The target is a bacterial protein containing a pleckstrin homology domain.

Target sequence: MADVIYDNKSQLEQVQSGLLEGETIIAVYDAIGVGTGFLGLTTRRIILQDKSFVGKKFAITSIPYSKVSSVSVVSNKSWAGQFFSSGEIAITVGQHVYEVEFRGSDKAHHAHNLILSLAS

Its site has two parts. A helical stretch displays the aromatic side chains of Trp79, Phe83 and Phe84, while nearby strands and loops present Ile32 among the charged Asp30, Glu101 and Arg103. The binder is a 67-residue miniprotein.

Starting sequence: SEEIIEMPADYFRELRRDLPRLIRMMREMGAEVEVLEFGPYRIILRVIYEKDGVTRVENVILRVRPN

In silico complex, binder last:
Amino acid sequence: MADVIYDNKSQLEQVQSGLLEGETIIAVYDAIGVGTGFLGLTTRRIILQDKSFVGKKFAITSIPYSKVSSVSVVSNKSWAGQFFSSGEIAITVGQHVYEVEFRGSDKAHHAHNLILSLAS
Amino acid sequence: SEEIIEMPADYFRELRRDLPRLIRMMREMGAEVEVLEFGPYRIILRVIYEKDGVTRVENVILRVRPN
Repeated sequence: MADVIYDNKSQLEQVQSGLLEGETIIAVYDAIGVGTGFLGLTTRRIILQDKSFVGKKFAITSIPYSKVSSVSVVSNKSWAGQFFSSGEIAITVGQHVYEVEFRGSDKAHHAHNLILSLAS
Repeated sequence: SEEIIEMPADYFRELRRDLPRLIRMMREMGAEVEVLEFGPYRIILRVIYEKDGVTRVENVILRVRPN
């Protein structure tokens, strides 16, 4: 893990400023959609930013991998889909489902596989 | 065949701006691409390509997800 994967340096810096002792960032992916922020993946937790609140408010939610009930990824298999699809995952924590879309299926699959690996 | 690809509005706007590049990539891979509709909320493409020696036609509808 020599290099951290990120879409947006400012989002990376936000995650860096809140790291726990011994915690390392693996990836920070910009989320697409109205009111979205980012999904951060560290050695300890999932960090979700949600900007859907009224005004200048936003939420940061930390989900330890041990609390993840399931993670799923949506895949598009058409020939044309390879050029146009976003990528989407759903993270289930108890009865709550967090849906996140990324700029491309590769990021969604990486996030899915990493969460699965660390939650196992 | 027909395929509908829905996406958030911000991603659709980015994709719409990038469409000429995406079409060039498809054509470089051997596809014929015709733009049937090019609107602010929906794009329709006809894509003709060859796979496993068979000519295939996809009608692709790109649109902003409802909500």

All structures and binding outcomes described here are computed rather than measured. Each variant is made from, and compared with, the best design so far, called the template.

The substitution p.Glu14Gln removes the charge from a residue in the binder's first helix that forms a salt bridge with target Arg103. The predicted interaction suffers, and no reliable pose emerges. Glutamine keeps the size and some hydrogen-bonding ability of glutamate, so the charge itself probably matters.

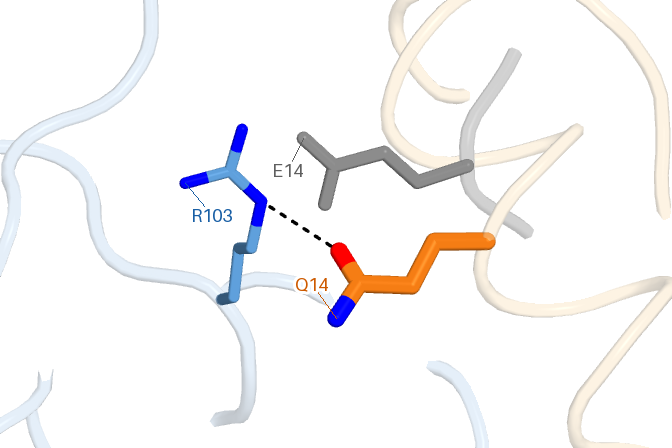
The p.Glu14Gln substitution beside target Arg103, with the old side chain gray, the new one orange and the target blue. Only one of the repeated predictions is pictured each time, with dashes for its possible hydrogen bonds; some don't hold up in repeat predictions, and the text doesn't count them.

One variant combines p.Tyr11Met, p.Leu22Gly and p.Leu62Val. Binder Tyr11, in the first helix, rests against target Ile32, Ser85, Ser86 and Arg103, while Leu22 in that helix and Leu62 in the fourth strand meet target Phe84. The combination is expected to lower affinity. Its placement is uncertain; smaller side chains may leave gaps, and glycine may loosen the helix.

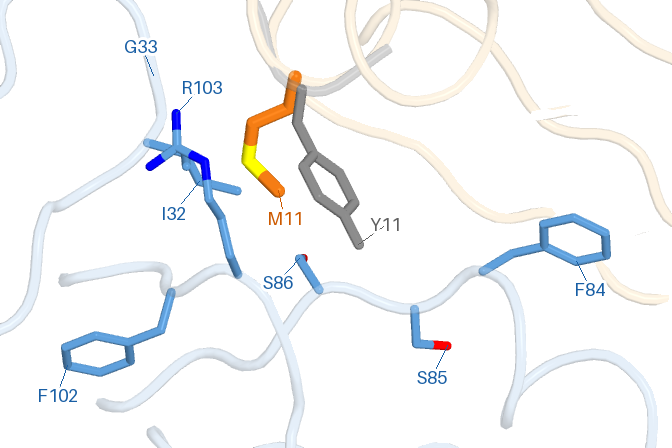
The p.Tyr11Met substitution, overlaid on the template's pose near target Ile32, Ser86 and Arg103.

On its own, p.Tyr11Lys puts a flexible cation in place of the ring lying against target Ile32 and Arg103. It renders the modelled binder less sticky, with no dependable pose. Lysine presumably offers less packing surface and may repel the arginine.

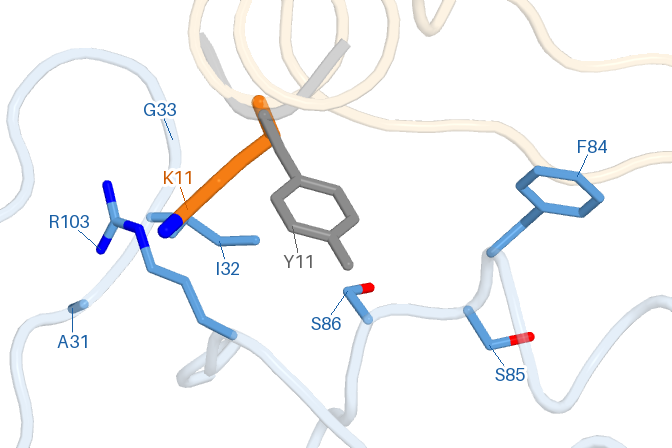
The p.Tyr11Lys substitution, overlaid on the template's pose near target Ile32, Ser86 and Arg103.

The substitutions p.Leu15Ala, p.Leu19Ala and p.Leu22Tyr alter first-helix leucines that gather around target Phe84. Carrying them, the design is predicted to be a weaker binder than the template. Its contacts are unresolved, but the alanines may fall short of the ring, and the tyrosine may crowd it.

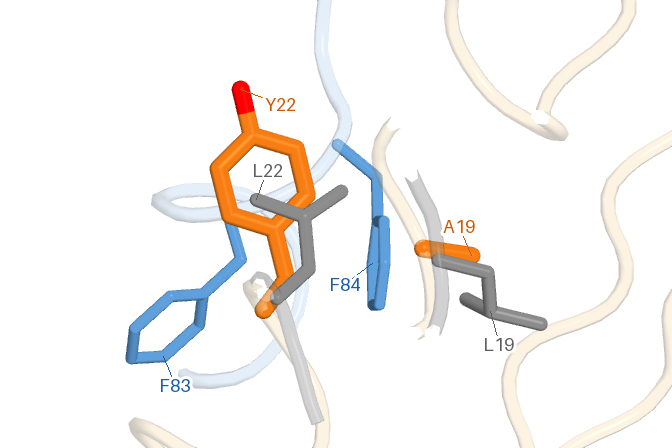
The p.Leu22Tyr and p.Leu19Ala substitutions, overlaid on the template's pose beside target Phe83 and Phe84.

Late in the first helix, p.Met29His replaces a side chain that leans on target Phe83. Introduced into this binder, it is a predicted improvement, and the variant becomes the template. Histidine still meets Phe83; elsewhere, binder Ile5 gains contact with target Ala80, and binder Leu19 loses target Phe84. A more polar residue may suit this edge of the aromatic patch, though the contacts do not settle the reason.

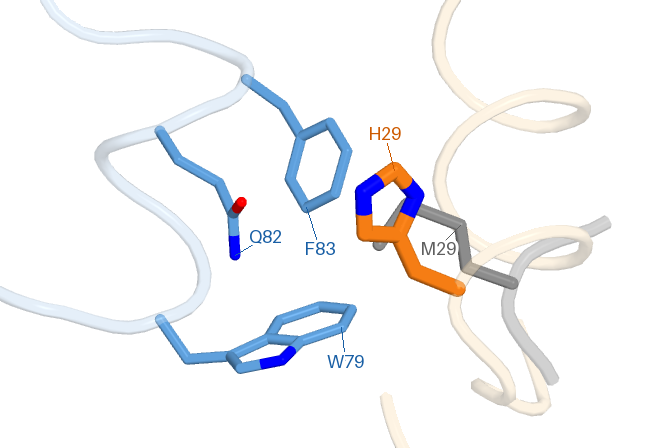
The p.Met29His substitution with target Trp79, Gln82 and Phe83.

In the first strand, p.Met7Trp enlarges a residue that only grazes target Phe84. The computed interaction suffers badly, and the binder finds no convincing placement. Light contact need not mean spare room: the rigid indole may clash with the target or disturb the binder's own packing.

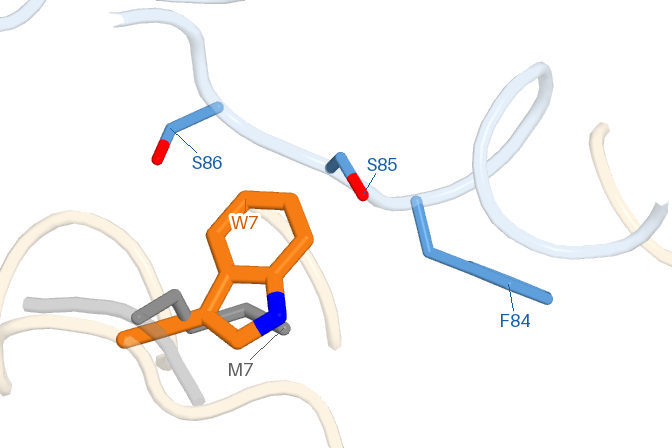
The p.Met7Trp substitution, overlaid on the template's pose near target Phe84, Ser85 and Ser86.

The substitution p.Arg65Glu reverses the charge of a binder loop residue paired with target Glu101. It is expected to lower affinity sharply. No trustworthy pose results, plausibly because a salt bridge gives way to repulsion between carboxylates.

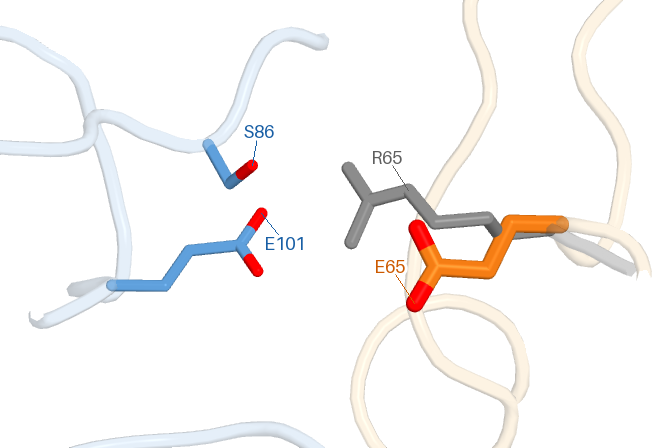
The p.Arg65Glu substitution, overlaid on the template's pose near target Ser86 and Glu101.

With p.Tyr11Glu, an acid replaces the ring that contacts target Ile32, Ser86 and Arg103. This renders the modelled binder far less sticky and leaves its position uncertain. Any attraction to Arg103 apparently cannot make up for lost aromatic packing, a reading that also fits the lysine variant.

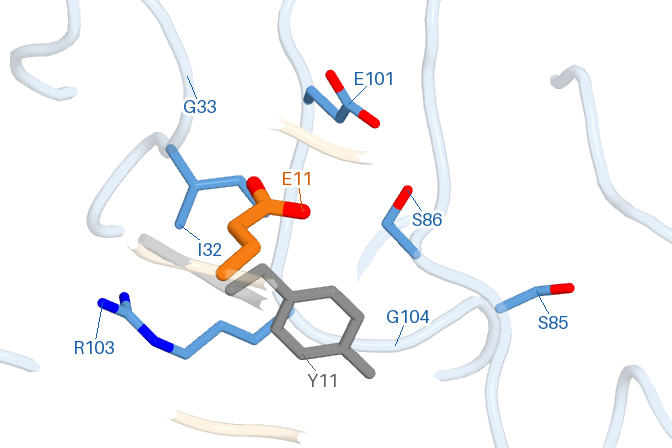
The p.Tyr11Glu substitution, overlaid on the template's pose near target Ile32, Glu101 and Arg103.

Another variant joins p.Glu3Asn, p.Met25Trp and p.Tyr49Lys. Binder Glu3, in the first strand, hydrogen-bonds to target Asn76 and Ser78; helical Met25 touches target Phe83; and Tyr49, in the third strand, lies against target Trp79. The design is predicted to bind more weakly than the template. With no clear pose, shortened reach, added bulk and the lost ring all remain possible causes.

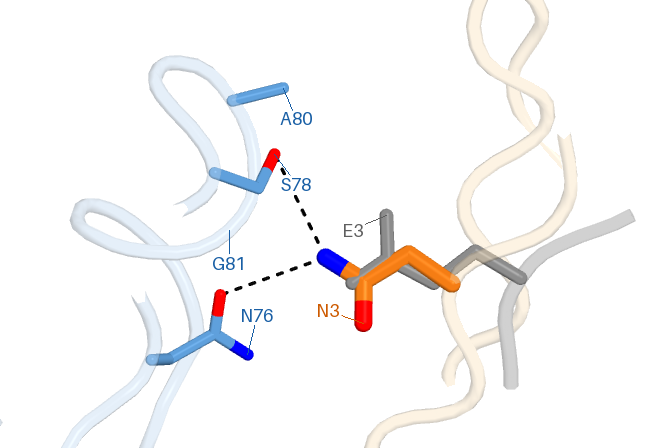
The p.Glu3Asn substitution with target Asn76, Ser78, Ala80 and Gly81.

The substitutions p.Met26Val, p.His29Tyr and p.Leu62Gln all face the aromatic patch. Met26, in the binder's first helix, spans target Trp79, Phe83 and Phe84, while binder His29 meets Phe83 and binder Leu62 meets Phe84. Together they are a setback for predicted binding. All three positions keep their partners, and Tyr29 also reaches Trp79, but the first strand changes its contacts. Binder Glu3 trades its bond to target Asn76 for one to the Ser78 backbone and a contact with Lys77, and binder Ile5 leaves target Ala80 and Phe84 for Gly81. That rearrangement, or a polar amide against Phe84, may account for the loss.

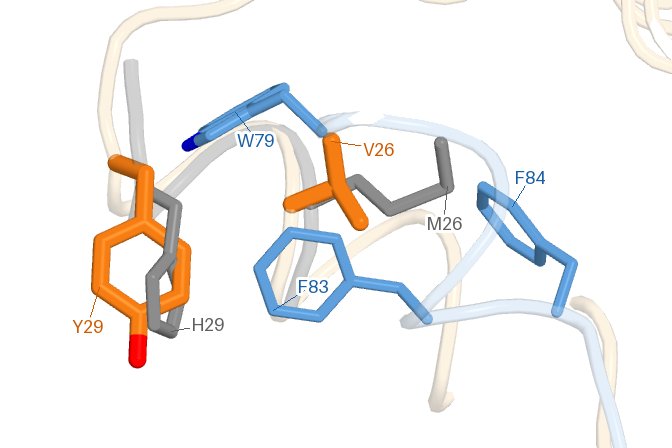
The p.Met26Val and p.His29Tyr substitutions beside target Trp79, Phe83 and Phe84, with the template overlaid on the variant's pose.

The substitution p.Glu3Arg replaces the carboxylate bonded to target Asn76 and Ser78. The modelled interaction suffers, and the complex is poorly defined. Arginine is longer and donates hydrogen bonds where glutamate accepts them, so it probably fits these partners poorly.

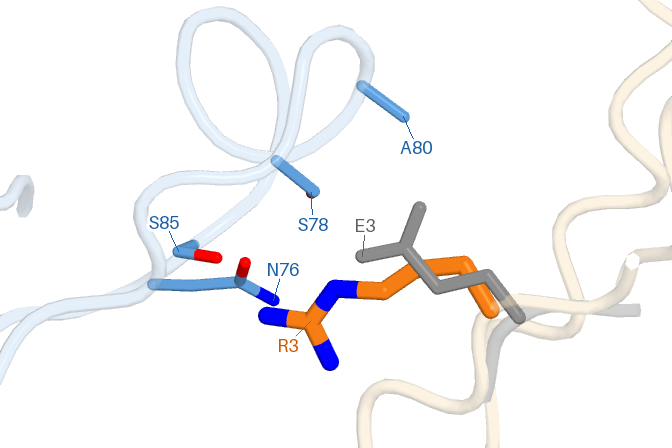
The p.Glu3Arg substitution, overlaid on the template's pose near target Asn76 and Ser78.

In the third strand, p.Lys51Glu reverses the charge of a residue with no consistent target contact. It is expected to raise affinity and enters the template. Binder Glu51 merely brushes target Trp79, so direct contacts do not explain the gain.

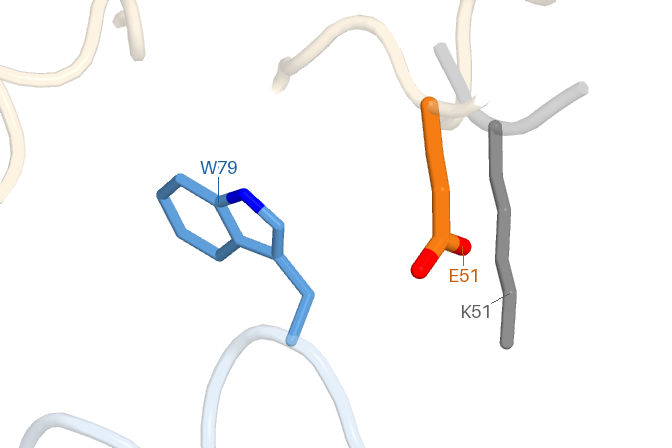
The p.Lys51Glu substitution beside target Trp79.

With p.Glu3Ser, a short hydroxyl side chain replaces the partner of target Asn76 and Ser78. It renders the binder less sticky in the prediction. Serine only skims Ser78, and is apparently too short to keep the hydrogen bonds. Binder Ile5 loses target Ala80 and Phe84, and binder Asp10 loses its bond to target Gly33. New contacts from binder Leu19, His29 and Glu58 to target Phe84, Trp79 and Ser78, respectively, seem not to compensate.

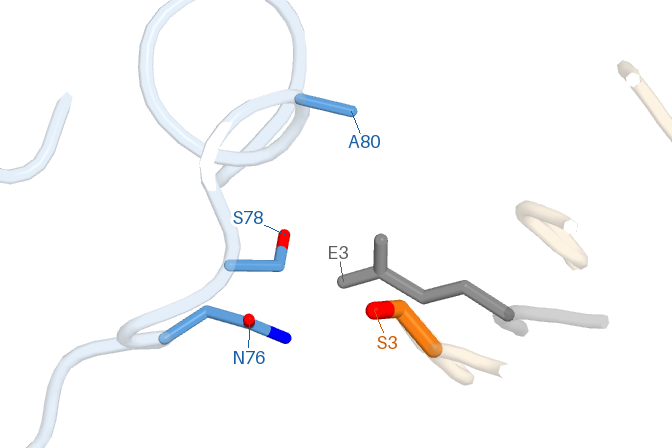
The p.Glu3Ser substitution with target Asn76, Ser78 and Ala80.

The substitution p.Arg65Val exchanges the salt-bridge partner of target Glu101 for a small nonpolar residue. Carrying it, the design is predicted to be a much weaker binder, without a settled pose. Valine adds no negative charge, so losing the arginine appears costly even without repulsion.

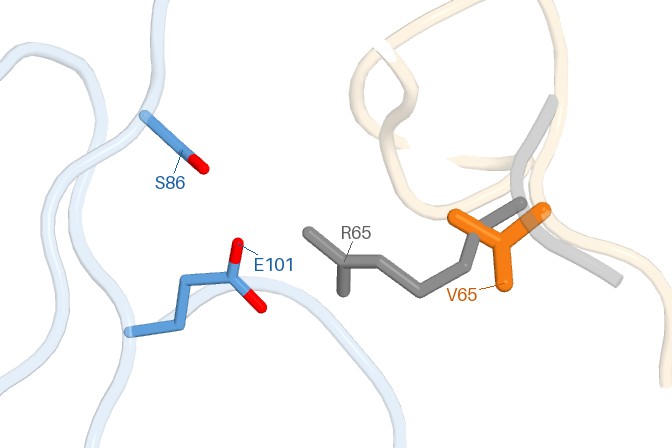
The p.Arg65Val substitution, overlaid on the template's pose near target Ser86 and Glu101.

Along the first helix, p.Asp10Ser, p.Leu15Val and p.Leu22Arg come together. Binder Asp10 hydrogen-bonds to the backbone of target Gly33, and both leucines touch target Phe84. The set is an improvement for predicted binding and is carried forward. Binder Ser10 only grazes target Ile32 and Gly33, and binder Pro8 loses Gly33. However, Val15 and Arg22 retain Phe84, binder Leu19 regains it, and binder Ile5 reaches target Ser85. Arg22 also hydrogen-bonds to the backbone of target Phe83. Its pairing of a nonpolar stem with a polar tip may help, although no variant isolates it.

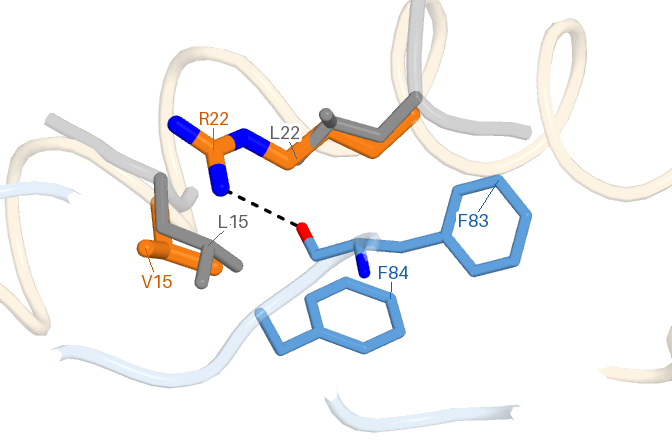
The p.Leu22Arg and p.Leu15Val substitutions beside target Phe83 and Phe84.

The pair p.Ser10Arg and p.His29Glu alters opposite ends of that helix, where serine lightly touches target Ile32 and Gly33 and histidine meets target Phe83. The predicted interaction benefits, and the variant becomes the template. Binder Arg10 forms a salt bridge with target Asp30 and a hydrogen bond to the backbone of target Ala31, while Glu29 stays against Phe83. The new bonds plausibly outweigh the nearby like charge of target Arg103, but either substitution could contribute.

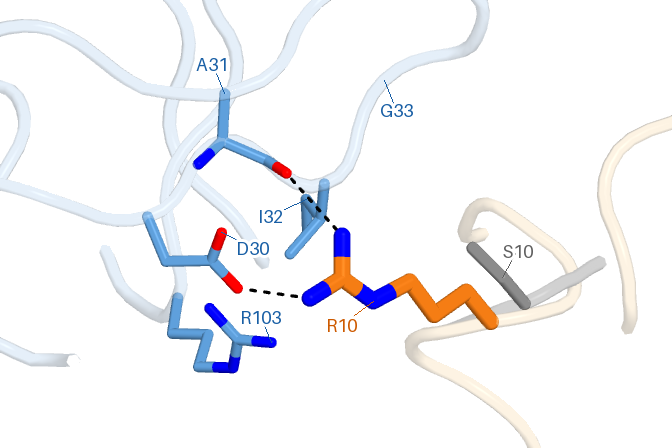
The p.Ser10Arg substitution with target Asp30, Ala31 and Arg103.

The substitutions p.Arg10Lys, p.Tyr11Asn and p.Arg22Ile change, respectively, the partner of target Asp30, the ring against target Ile32 and Arg103, and the donor to the target Phe83 backbone. They are expected to lower affinity greatly. No credible pose remains; lost ring packing and weakened polar contacts may both play a part.

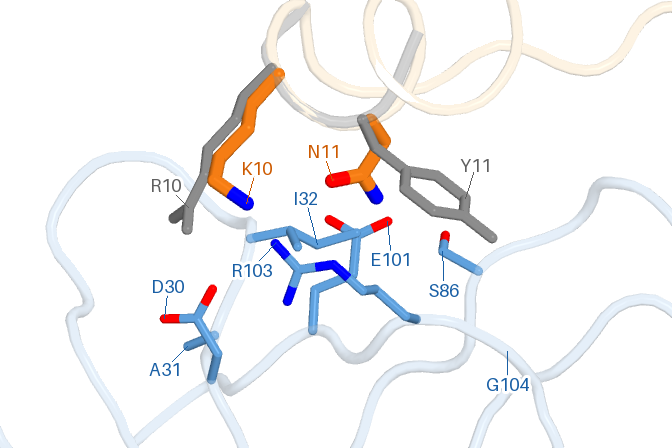
The p.Tyr11Asn and p.Arg10Lys substitutions, overlaid on the template's pose near target Asp30, Ile32 and Arg103.

A variant with p.Tyr11Glu, p.Arg22Ile and p.Arg65Lys replaces the same ring and donor, along with the partner of target Glu101. The combination renders the modelled binder far less sticky, with its placement in doubt. Because p.Tyr11Glu alone is very costly in an earlier template, this result cannot show whether lysine would serve at position 65.

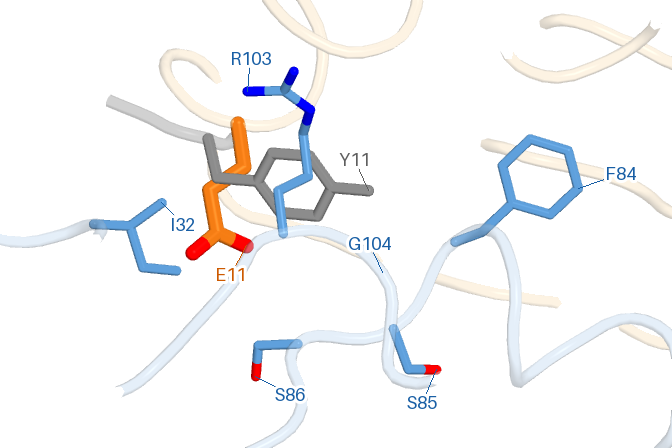
The p.Tyr11Glu substitution with target Ile32, Ser86 and Arg103.

The best design overall is the template established by p.Ser10Arg and p.His29Glu. Relative to the start it carries p.Asp10Arg, p.Leu15Val, p.Leu22Arg, p.Met29Glu and p.Lys51Glu. Its predicted binding is far better, and its interface is modelled with confidence.

Final sequence: SEEIIEMPARYFREVRRDLPRRIRMMREEGAEVEVLEFGPYRIILRVIYEEDGVTRVENVILRVRPN

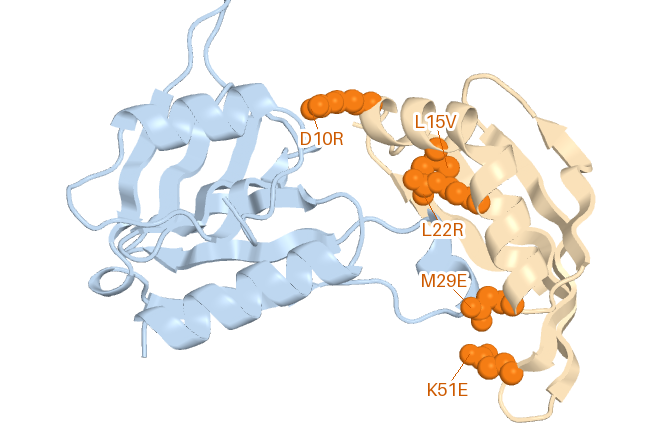
The final complex, with the target pale blue, the binder pale orange and side chains that differ from the start as orange spheres.

The predictions favor a binder that cradles target Phe84 with nonpolar side chains at positions 5, 15, 19, 26, 45 and 62, and covers target Trp79 and Phe83 with Met25, Met26, Ala31 and Tyr49. The border of this patch accepts polar residues, including histidine or glutamate at binder position 29 and an arginine at 22 that reaches the target backbone. Glutamate is preferred to lysine at 51, for reasons that remain unclear.

They also favor tyrosine at binder position 11, against target Ile32 and Arg103, and well-matched polar partners: binder Glu3 for target Asn76 and Ser78, Glu14 for Arg103, Arg65 for Glu101 and probably Arg10 for Asp30. They disfavor neutralizing or reversing the charges at 3 and 65, neutralizing Glu14, trading Tyr11 for a charged residue, placing tryptophan at 7, and combinations that strip much of the bulk from around target Phe84.